The target is the ribosome-associated translation inhibitor RaiA from a Micrarchaeota archaeon, possibly a single domain of it.

Target sequence: MAIMVWNRILGLFKRARTPKIVVSGLKHDAKLFQESIQEKAEAFAGKASKVLDEVDNVTIHAKISGLGKTEKFELFGLLSARNASFRAKATGRKLNFVLKDLFDELLAEARKHKNKLVNGKKRGSEFLLEGEEE

Starting minibinder sequence: SEDDKEISPDELDHMENVLATNKRAMRAINRLKKNPGDKRALRIVHRLYRREKRRAARAAGLDPAQ

The two are predicted to dock like this:
Amino acid sequence: MAIMVWNRILGLFKRARTPKIVVSGLKHDAKLFQESIQEKAEAFAGKASKVLDEVDNVTIHAKISGLGKTEKFELFGLLSARNASFRAKATGRKLNFVLKDLFDELLAEARKHKNKLVNGKKRGSEFLLEGEEE
Amino acid sequence: SEDDKEISPDELDHMENVLATNKRAMRAINRLKKNPGDKRALRIVHRLYRREKRRAARAAGLDPAQ
């Protein structure tokens, strides 16, 4: 009995949790972007894990128009962590720029969340909300 | 050969998006943008683009003619 409880506890501490990467919305020939988006999202998840303790997944939904010609990328990002989630959208014609913009926005939101937890959320927020009441 | 075909600006933008995470391909694309007559860069871009299309087709369950 006690040995089984210890083994479960040790298993929980030893279990490595790798954030799950989900890339959706790519259809037919647009799937040729799948691996590029996946690779960048994996790198982003590593960065997000330095800001947030329990990153569960990074989900990117991609809409692409003008494939092969005047391409336009619309990417929707969801960063899911324990008790928090963050959303962002980015659009543009260059995939690398759209991915950078998307991930920079998600990281900015994650850092704001972390800062609120450290500084207490009511003092500054009440003052700012009064200033924004137009 | 296919590797010597000129690449239009629109085609190059598309290939850049496809090859966005391939550092060797991006270096060749940038060389080609600076020197459009760079035949070595042209051949590298064509070869890496074909390779990536075949890889992506296999991953997506598409069966390109081989």
């Amino acid at each position: 009995m006690a040995i089984m409880v210890w083994n479960r506890i040790l298993g929980l501490f030893k279990r490595a949790r790798t954030p799950k990467i989900v890339v959706s919305g790519l259809k037919h020939d647009a799937k040729l972007f799948q691996e590029s988006i996946q690779e960048k999202a994996e790198a982003f998840a590593g960065k997000a894990s330095k800001v947030l303790d329990e990153v569960d997944n990074v989900t990117i939904h991609a809409k692409i128009s003008g494939l092969g010609k005047t391409e336009k990328f619309e990417l929707f990002g969801l960063l899911s962590a324990r008790n928090a989630s963050f959303r962002a959208k980015a659009t543009g014609r260059k995939l690398n720029f759209v991915l950078k913009d998307l991930f920079d926005e998600l990281l900015a939101e994650a850092r704001k969340h972390k800062n609120k937890l450290v500084n207490g959320k009511k003092r500054g927020s009440e003052f700012l909300l009064e200033g924004e009441e137009e | 050969s296919e590797d010597d075909k000129e690449i239009s600006p629109d085609e190059l933008d598309h290939m850049e998006n496809v090859l966005a995470t391939n550092k060797r391909a991006m270096r060749a694309i940038n060389r080609l943008k600076k020197n459009p007559g760079d035949k070595r860069a042209l051949r590298i871009v064509h070869r890496l683009y074909r390779r990536e299309k075949r890889r992506a087709a296999r991953a997506a369950g598409l069966d390109p003619a081989q």

All structures and effects on binding described here are computer predictions, not laboratory measurements.

## Mutant 1: position 20

Mutating the binder's alanine 20 to glutamate is predicted to be strongly deleterious. Ala20, in the first helix, hydrogen-bonds through its backbone to the target's Asn96, whereas the mutant cannot be placed on the target with confidence. A negative charge may be unwelcome beside the target's greasy Leu95 and Leu99. The starting sequence remains the best design so far.

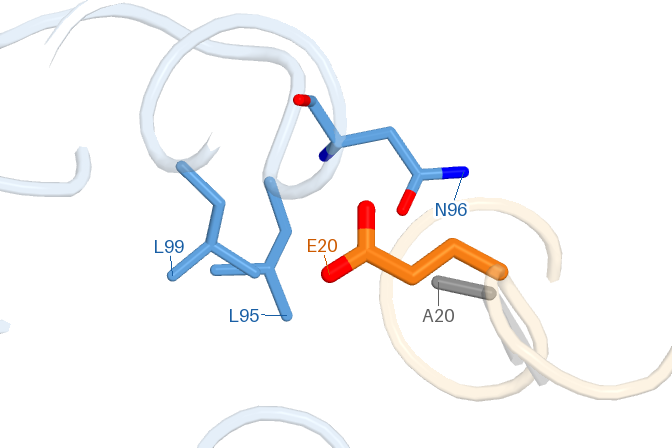
Alanine 20 to glutamate, overlaid on the earlier pose, with the old side chain gray, the new one orange and the target's Leu95, Asn96 and Leu99 blue. These views use one predicted model apiece and draw its polar contacts as dashes; some don't hold up in repeat predictions, and the text doesn't count them.

## Mutant 2: position 62

Changing leucine 62 to tyrosine is predicted to be neutral. This loop leucine only grazes the target's Asp29, and tyrosine makes no lasting contact, so there seems to be little at stake here. The mutation is not kept.

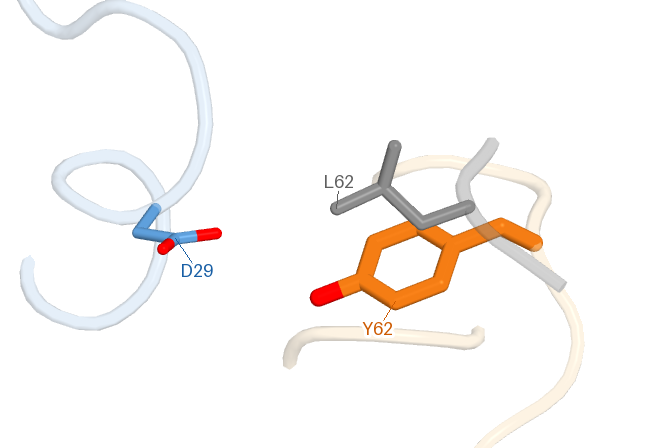
Leucine 62 to tyrosine, with the target's Asp29.

## Mutant 3: position 17

With asparagine 17 to arginine, predicted affinity decreases sharply. From the first helix, Asn17 lies against the target's Phe33, Phe73 and Leu95, and hydrogen-bonds to Glu71 and the backbone of Arg93 and Leu95. The mutant has no reliable docked structure. A short amide can donate and accept hydrogen bonds in a tight space, a job the long arginine probably cannot take over.

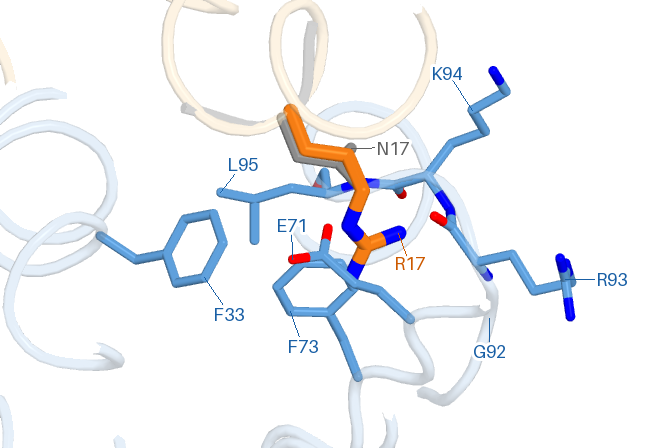
Asparagine 17 to arginine, overlaid on the earlier pose, with the target's Phe33, Glu71, Phe73, Arg93 and Leu95.

## Mutant 4: position 56

Alanine 56 to phenylalanine is predicted to be tolerated, with no real gain. Ala56, in the third helix, rests on the target's Leu32, and the ring extends that contact to Asp29 and Lys31. Touching more of the target does not necessarily improve a design, and alanine stays.

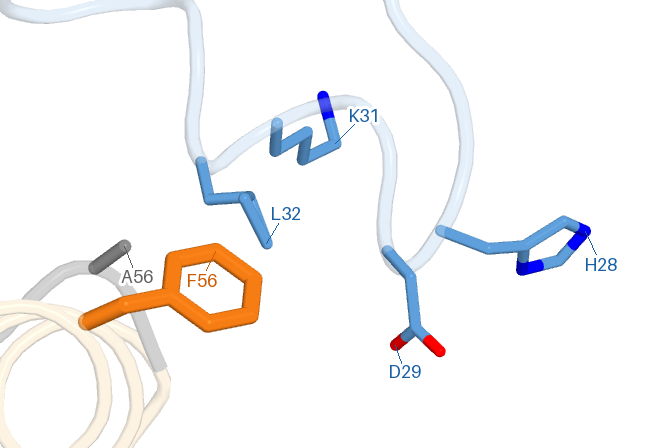
Alanine 56 to phenylalanine, with the target's His28, Asp29, Lys31 and Leu32.

## Mutant 5: positions 13, 16, 20 and 21

Together, aspartate 13 to serine, glutamate 16 to arginine, alanine 20 to serine and threonine 21 to isoleucine are predicted to diminish binding greatly. Originally, Asp13 brushes the target's Lys94 and Glu16 forms a salt bridge with it. Thr21, in the loop after the first helix, contacts the target's Ser36, Glu39 and Lys40, hydrogen-bonding to Glu39.

No dependable pose emerges for the mutant. Swapping the salt bridge for a pair of positive charges could contribute, but the mutations cannot be judged separately.

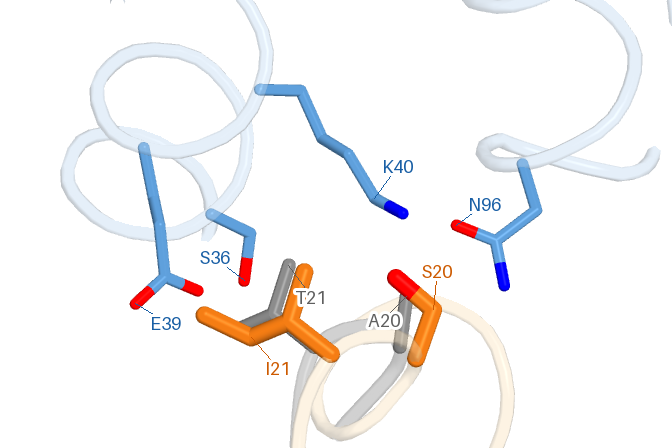
Threonine 21 to isoleucine and alanine 20 to serine, overlaid on the earlier pose, with the target's Ser36, Glu39, Lys40 and Asn96.

## Mutant 6: position 18

Valine 18 to histidine is predicted to be damaging. Val18 sits in the first helix against the target's Leu32 and Phe33, and with histidine the binding position becomes uncertain. This hydrophobic patch probably suits a compact, nonpolar side chain better than a larger, polar ring.

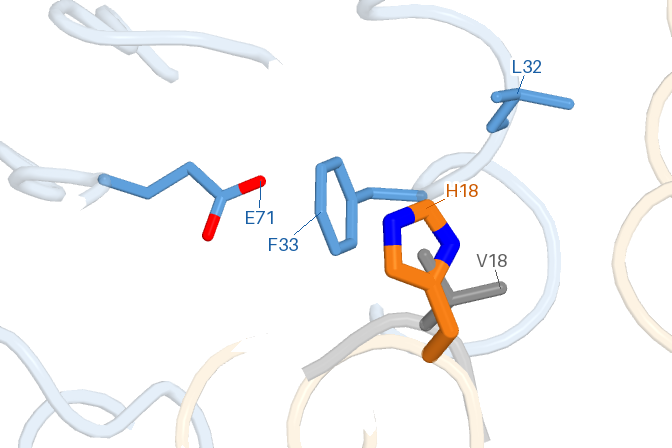
Valine 18 to histidine, with the target's Leu32, Phe33 and Glu71.

## Mutant 7: position 14

Predicted affinity decreases when histidine 14 is changed to asparagine. His14, in the first helix, leans on Gly68 and Glu71 of a target loop and hydrogen-bonds to Glu71. The mutant does not dock convincingly. Asparagine can also donate hydrogen bonds, but may lack the reach and flat surface of the ring.

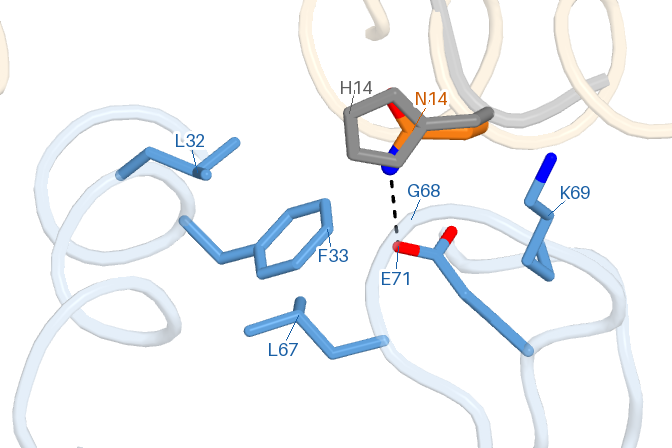
Histidine 14 to asparagine, with the target's Leu67, Gly68, Lys69 and Glu71.

## Mutant 8: positions 14, 16, 20 and 21

The combination of histidine 14 to threonine, glutamate 16 to glutamine, alanine 20 to glycine and threonine 21 to serine is predicted to be highly deleterious. It removes the ring that meets the target's Glu71 and the charge that pairs with its Lys94, while glycine tends to destabilize helices. Any of these might explain why no trustworthy complex results.

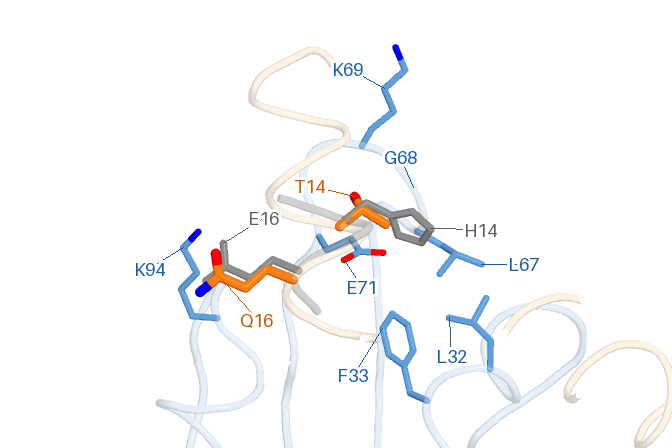
Histidine 14 to threonine and glutamate 16 to glutamine, overlaid on the earlier pose, with the target's Gly68, Glu71 and Lys94.

## Mutant 9: positions 17, 20, 33 and 55

Asparagine 17 to isoleucine, alanine 20 to isoleucine, lysine 33 to leucine and arginine 55 to glutamine are jointly predicted to be very damaging. The binder's Lys33, in the second helix, lies near the like-charged Lys94 of the target, and Arg55, in the third, rests against the target's Glu35. The mutant's placement is unreliable. Any relief of repulsion may be outweighed by losing Asn17's hydrogen bonds, though this mutant isolates neither effect.

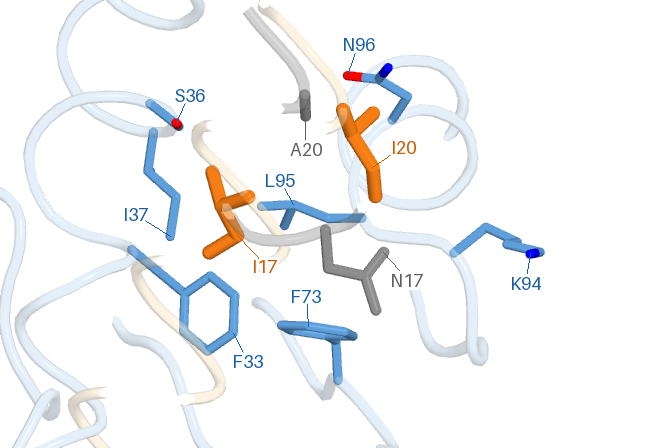
Asparagine 17 and alanine 20 each to isoleucine, overlaid on the earlier pose, with the target's Phe33, Ser36, Phe73, Leu95 and Asn96.

## Mutant 10: positions 14, 16, 17 and 60

Combining histidine 14 to phenylalanine, glutamate 16 to tryptophan, asparagine 17 to methionine and alanine 60 to aspartate is predicted to diminish binding severely. Ala60, in the third helix, only skims the target's Lys31. The other mutations put largely nonpolar groups where polar ones engaged the target's Glu71, Lys94 and nearby backbone. That plausibly accounts for the lack of a credible pose, without singling out one mutation.

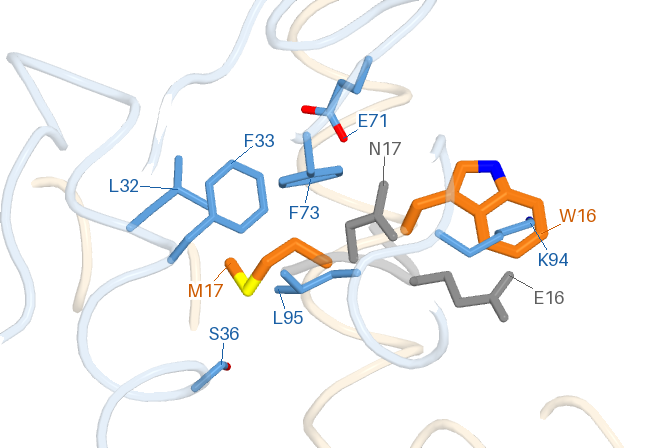
Asparagine 17 to methionine and glutamate 16 to tryptophan, overlaid on the earlier pose, with the target's Phe33, Glu71, Phe73, Lys94 and Leu95.

## Mutant 11: position 13

Aspartate 13 to glutamine brings a large decrease in predicted affinity. Asp13, in the first helix, makes only glancing contact with the target's Lys94, yet the mutant finds no well-defined binding position. So faint a contact does not explain the result, although charge attraction can act without close packing.

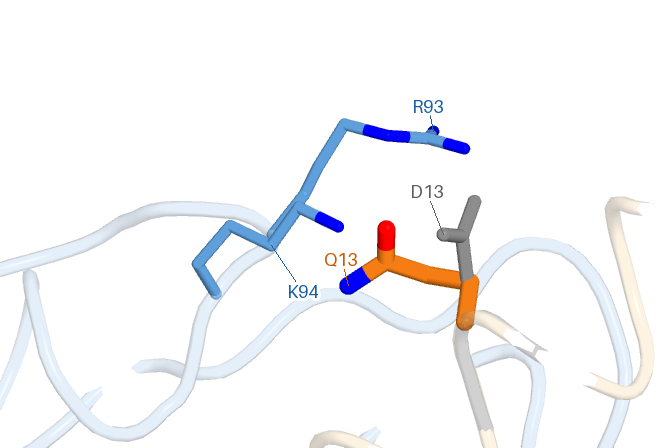
Aspartate 13 to glutamine, overlaid on the earlier pose, with the target's Arg93 and Lys94.

## Mutant 12: position 17

On its own, asparagine 17 to isoleucine is predicted to be strongly deleterious, and the docking is again uncertain. Isoleucine might seem a match for the target's Phe33, Phe73 and Leu95, but its side chain cannot hydrogen-bond to Glu71 or the target backbone. Taken with the arginine result, this suggests that the site needs both small size and polarity.

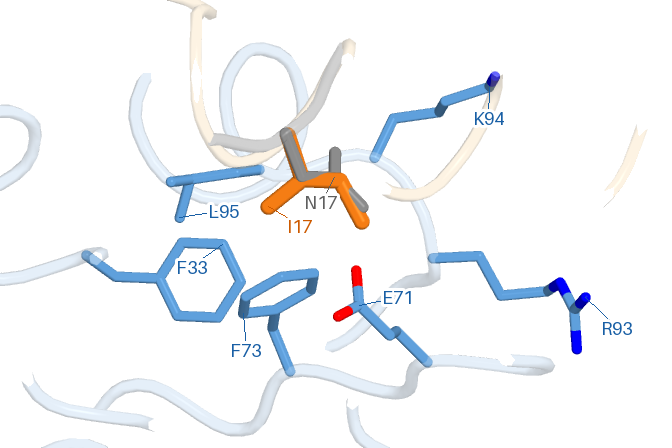
Asparagine 17 to isoleucine, overlaid on the earlier pose, with the target's Phe33, Glu71, Phe73, Arg93 and Leu95.

## Mutant 13: position 46

Histidine 46 to arginine is predicted to be neutral. Neither side chain keeps in contact with the target from this spot in the third helix. Elsewhere, the binder's Lys53 settles against the target's Leu32 with no apparent benefit, and the mutation is left behind.

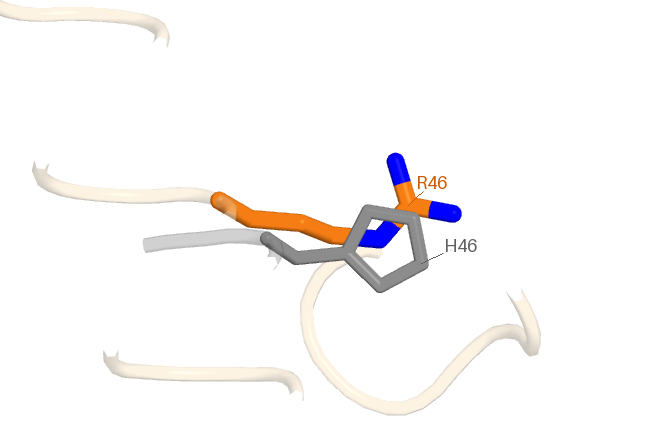
Histidine 46 to arginine, with no target residue near enough to draw.

## Mutant 14: position 14

Replacing histidine 14 with aspartate is predicted to diminish binding greatly. The mutant cannot be docked with any assurance. Like asparagine, aspartate gives up the ring that meets the target's Gly68 and Glu71, but it also brings a negative charge toward Glu71. Repulsion would explain why it fares worse than asparagine.

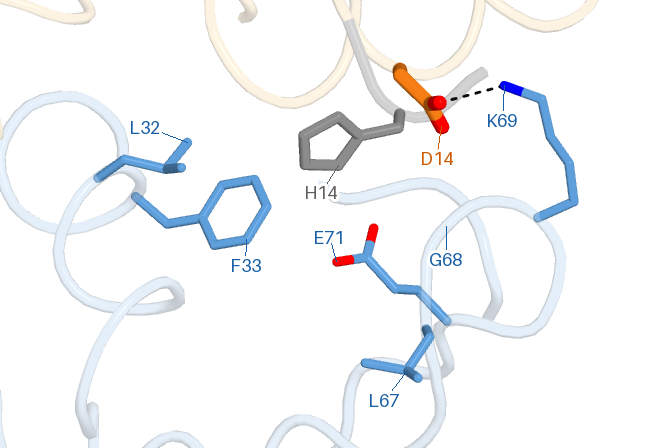
Histidine 14 to aspartate, with the target's Leu67, Gly68, Lys69 and Glu71.

## Mutant 15: position 20

Alanine 20 to threonine is predicted to be beneficial. The backbone hydrogen bond to the target's Asn96 gives way to light contacts with Ser36 and Asn96, and the binder's Lys53 meets the target's Leu32, as it did in the neutral mutant 13. These changes do not clearly explain the gain, though a larger, uncharged side chain may fill the site better. This mutant becomes the best design so far.

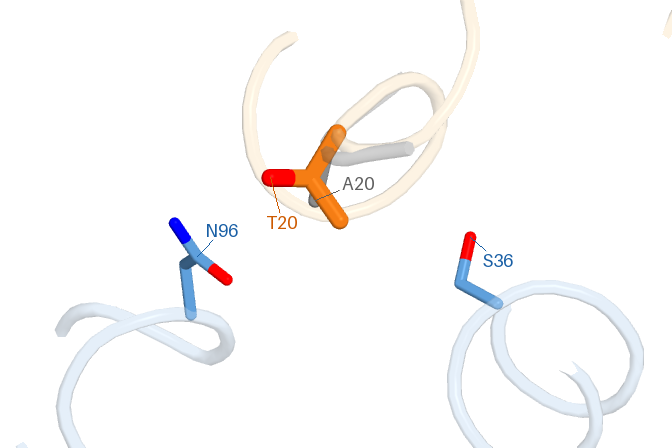
Alanine 20 to threonine, with the target's Ser36 and Asn96.

## Mutant 16: position 24

In the Thr20 design, arginine 24 to glutamate is predicted to be highly damaging. Arg24, in the second helix, has no persistent target contact, so contacts cannot explain why the pose becomes unreliable. The charge reversal might disturb the binder's own fold or its longer-range attraction to the target. Arginine stays.

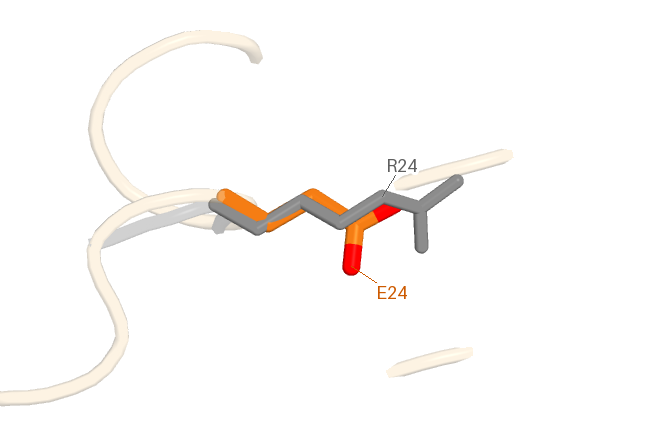
Arginine 24 to glutamate, overlaid on the earlier pose, with no target residue near enough to draw.

## Mutant 17: position 52

Glutamate 52 to arginine is predicted to boost binding greatly. Glu52, in the third helix, holds a negative charge close to the target's Glu35. Arginine instead lies against Glu35, forms a salt bridge with it and hydrogen-bonds to the target's Ser36. The binder's Thr20 also sits more firmly on the target's Asn96.

The gain probably comes from removing a repulsion and adding an attraction in the same step. The best design so far now carries Thr20 and Arg52.

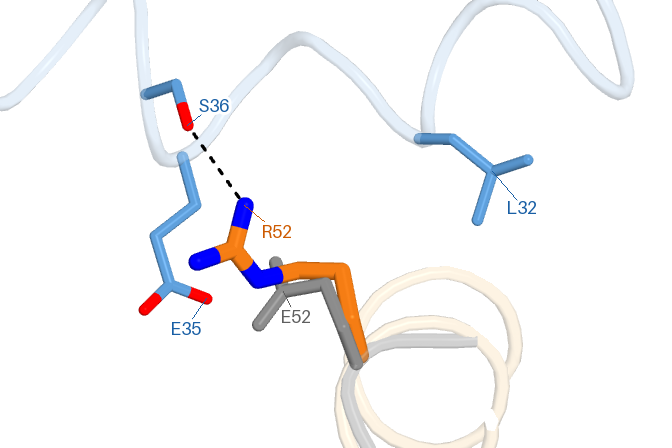
Glutamate 52 to arginine, with the old binder overlaid on the new pose, beside the target's Leu32, Glu35 and Ser36.

## Mutant 18: position 56

Alanine 56 to tyrosine is predicted to be deleterious. Tyrosine keeps alanine's contact with the target's Leu32, reaches Lys31 and hydrogen-bonds to the backbone of His28, so the contacts do not account for the loss. Phenylalanine was neutral here in the starting design, meaning that neither ring has helped. Ala56 is retained.

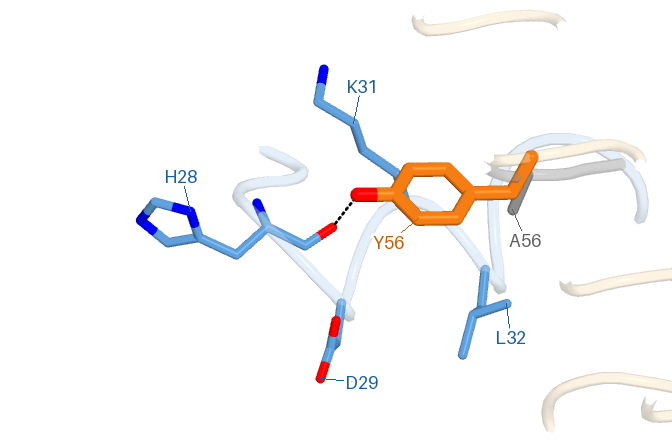
Alanine 56 to tyrosine, with the target's His28, Asp29, Lys31 and Leu32.

## Mutant 19: positions 20, 21, 35 and 48

With threonine 20 to phenylalanine, threonine 21 to isoleucine, asparagine 35 to aspartate and leucine 48 to valine, predicted affinity increases. Where Thr20 rests on the target's Asn96, Phe20 spreads across Ser36, Lys40, Leu95, Asn96 and Leu99. Ile21 gives up threonine's hydrogen bonds to the target's Ser36 and Glu39, but still lies against both and Lys40, and now reaches Glu35.

Binder positions 35, in a loop, and 48, in the third helix, make no stable target contact before or after. Elsewhere, Arg52 gains a hydrogen bond to the backbone of the target's Leu32, and Asn17 loses its contact with the target's Phe33. Broader nonpolar packing at 20 and 21 is a likely source of the gain, but no mutation is isolated. All four are carried forward.

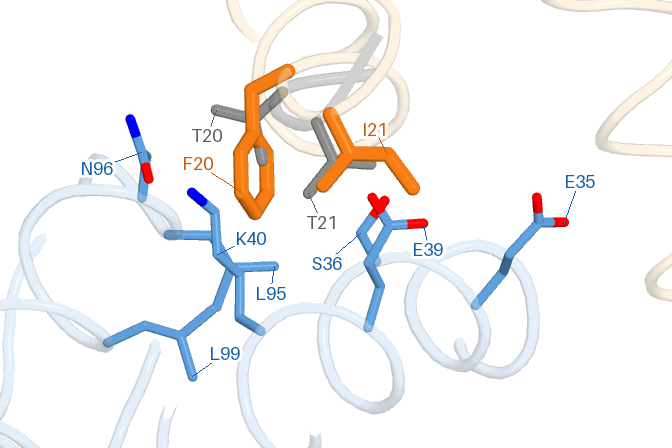
Threonine 20 to phenylalanine and threonine 21 to isoleucine, with the target's Glu35, Ser36, Glu39, Lys40, Leu95, Asn96 and Leu99.

## The resulting design

Mutant 19 is the best design overall, with a confidently modelled interface and much stronger predicted binding than the start. It differs from the starting binder at Phe20, Ile21, Asp35, Val48 and Arg52.

Final sequence: SEDDKEISPDELDHMENVLFINKRAMRAINRLKKDPGDKRALRIVHRVYRRRKRRAARAAGLDPAQ

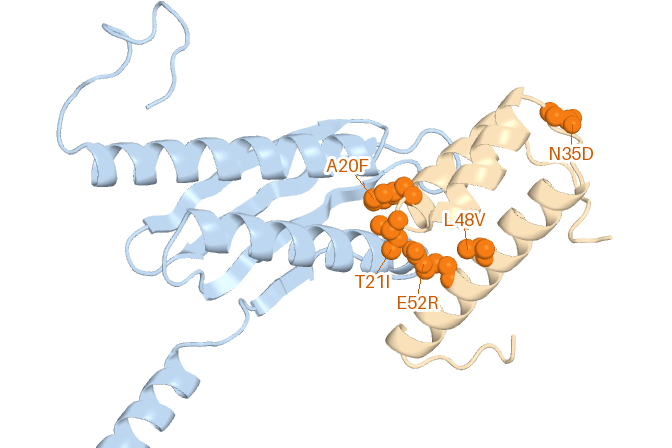
The final complex, with the target pale blue, the binder pale orange and the side chains that differ from the start as orange spheres.

## What this target wants from a binder

On the binder's first helix, the predictions favor histidine at 14 to meet the target's Glu71, asparagine at 17 to hydrogen-bond with Glu71 and the backbone of Arg93 and Leu95, and a compact hydrophobic residue at 18 against Leu32 and Phe33. Position 20 does well with a larger, uncharged side chain. The best design pairs phenylalanine there, reaching the target's Leu95 and Leu99, with isoleucine at 21 along the helix bearing Ser36.

On the third helix, the predictions favor positive charge facing the target's Glu35, above all arginine at 52, with Arg55 forming another salt bridge. The binder's Tyr49, Lys53 and Ala56 gather around the target's Leu32, and alanine is enough at 56.

They argue against acidic residues at binder positions 14, 20, 24 and 52, a long charged or purely hydrophobic side chain at 17, histidine at 18 and tyrosine at 56. They also favor keeping Asp13 and Arg24, whose importance is not evident from their contacts.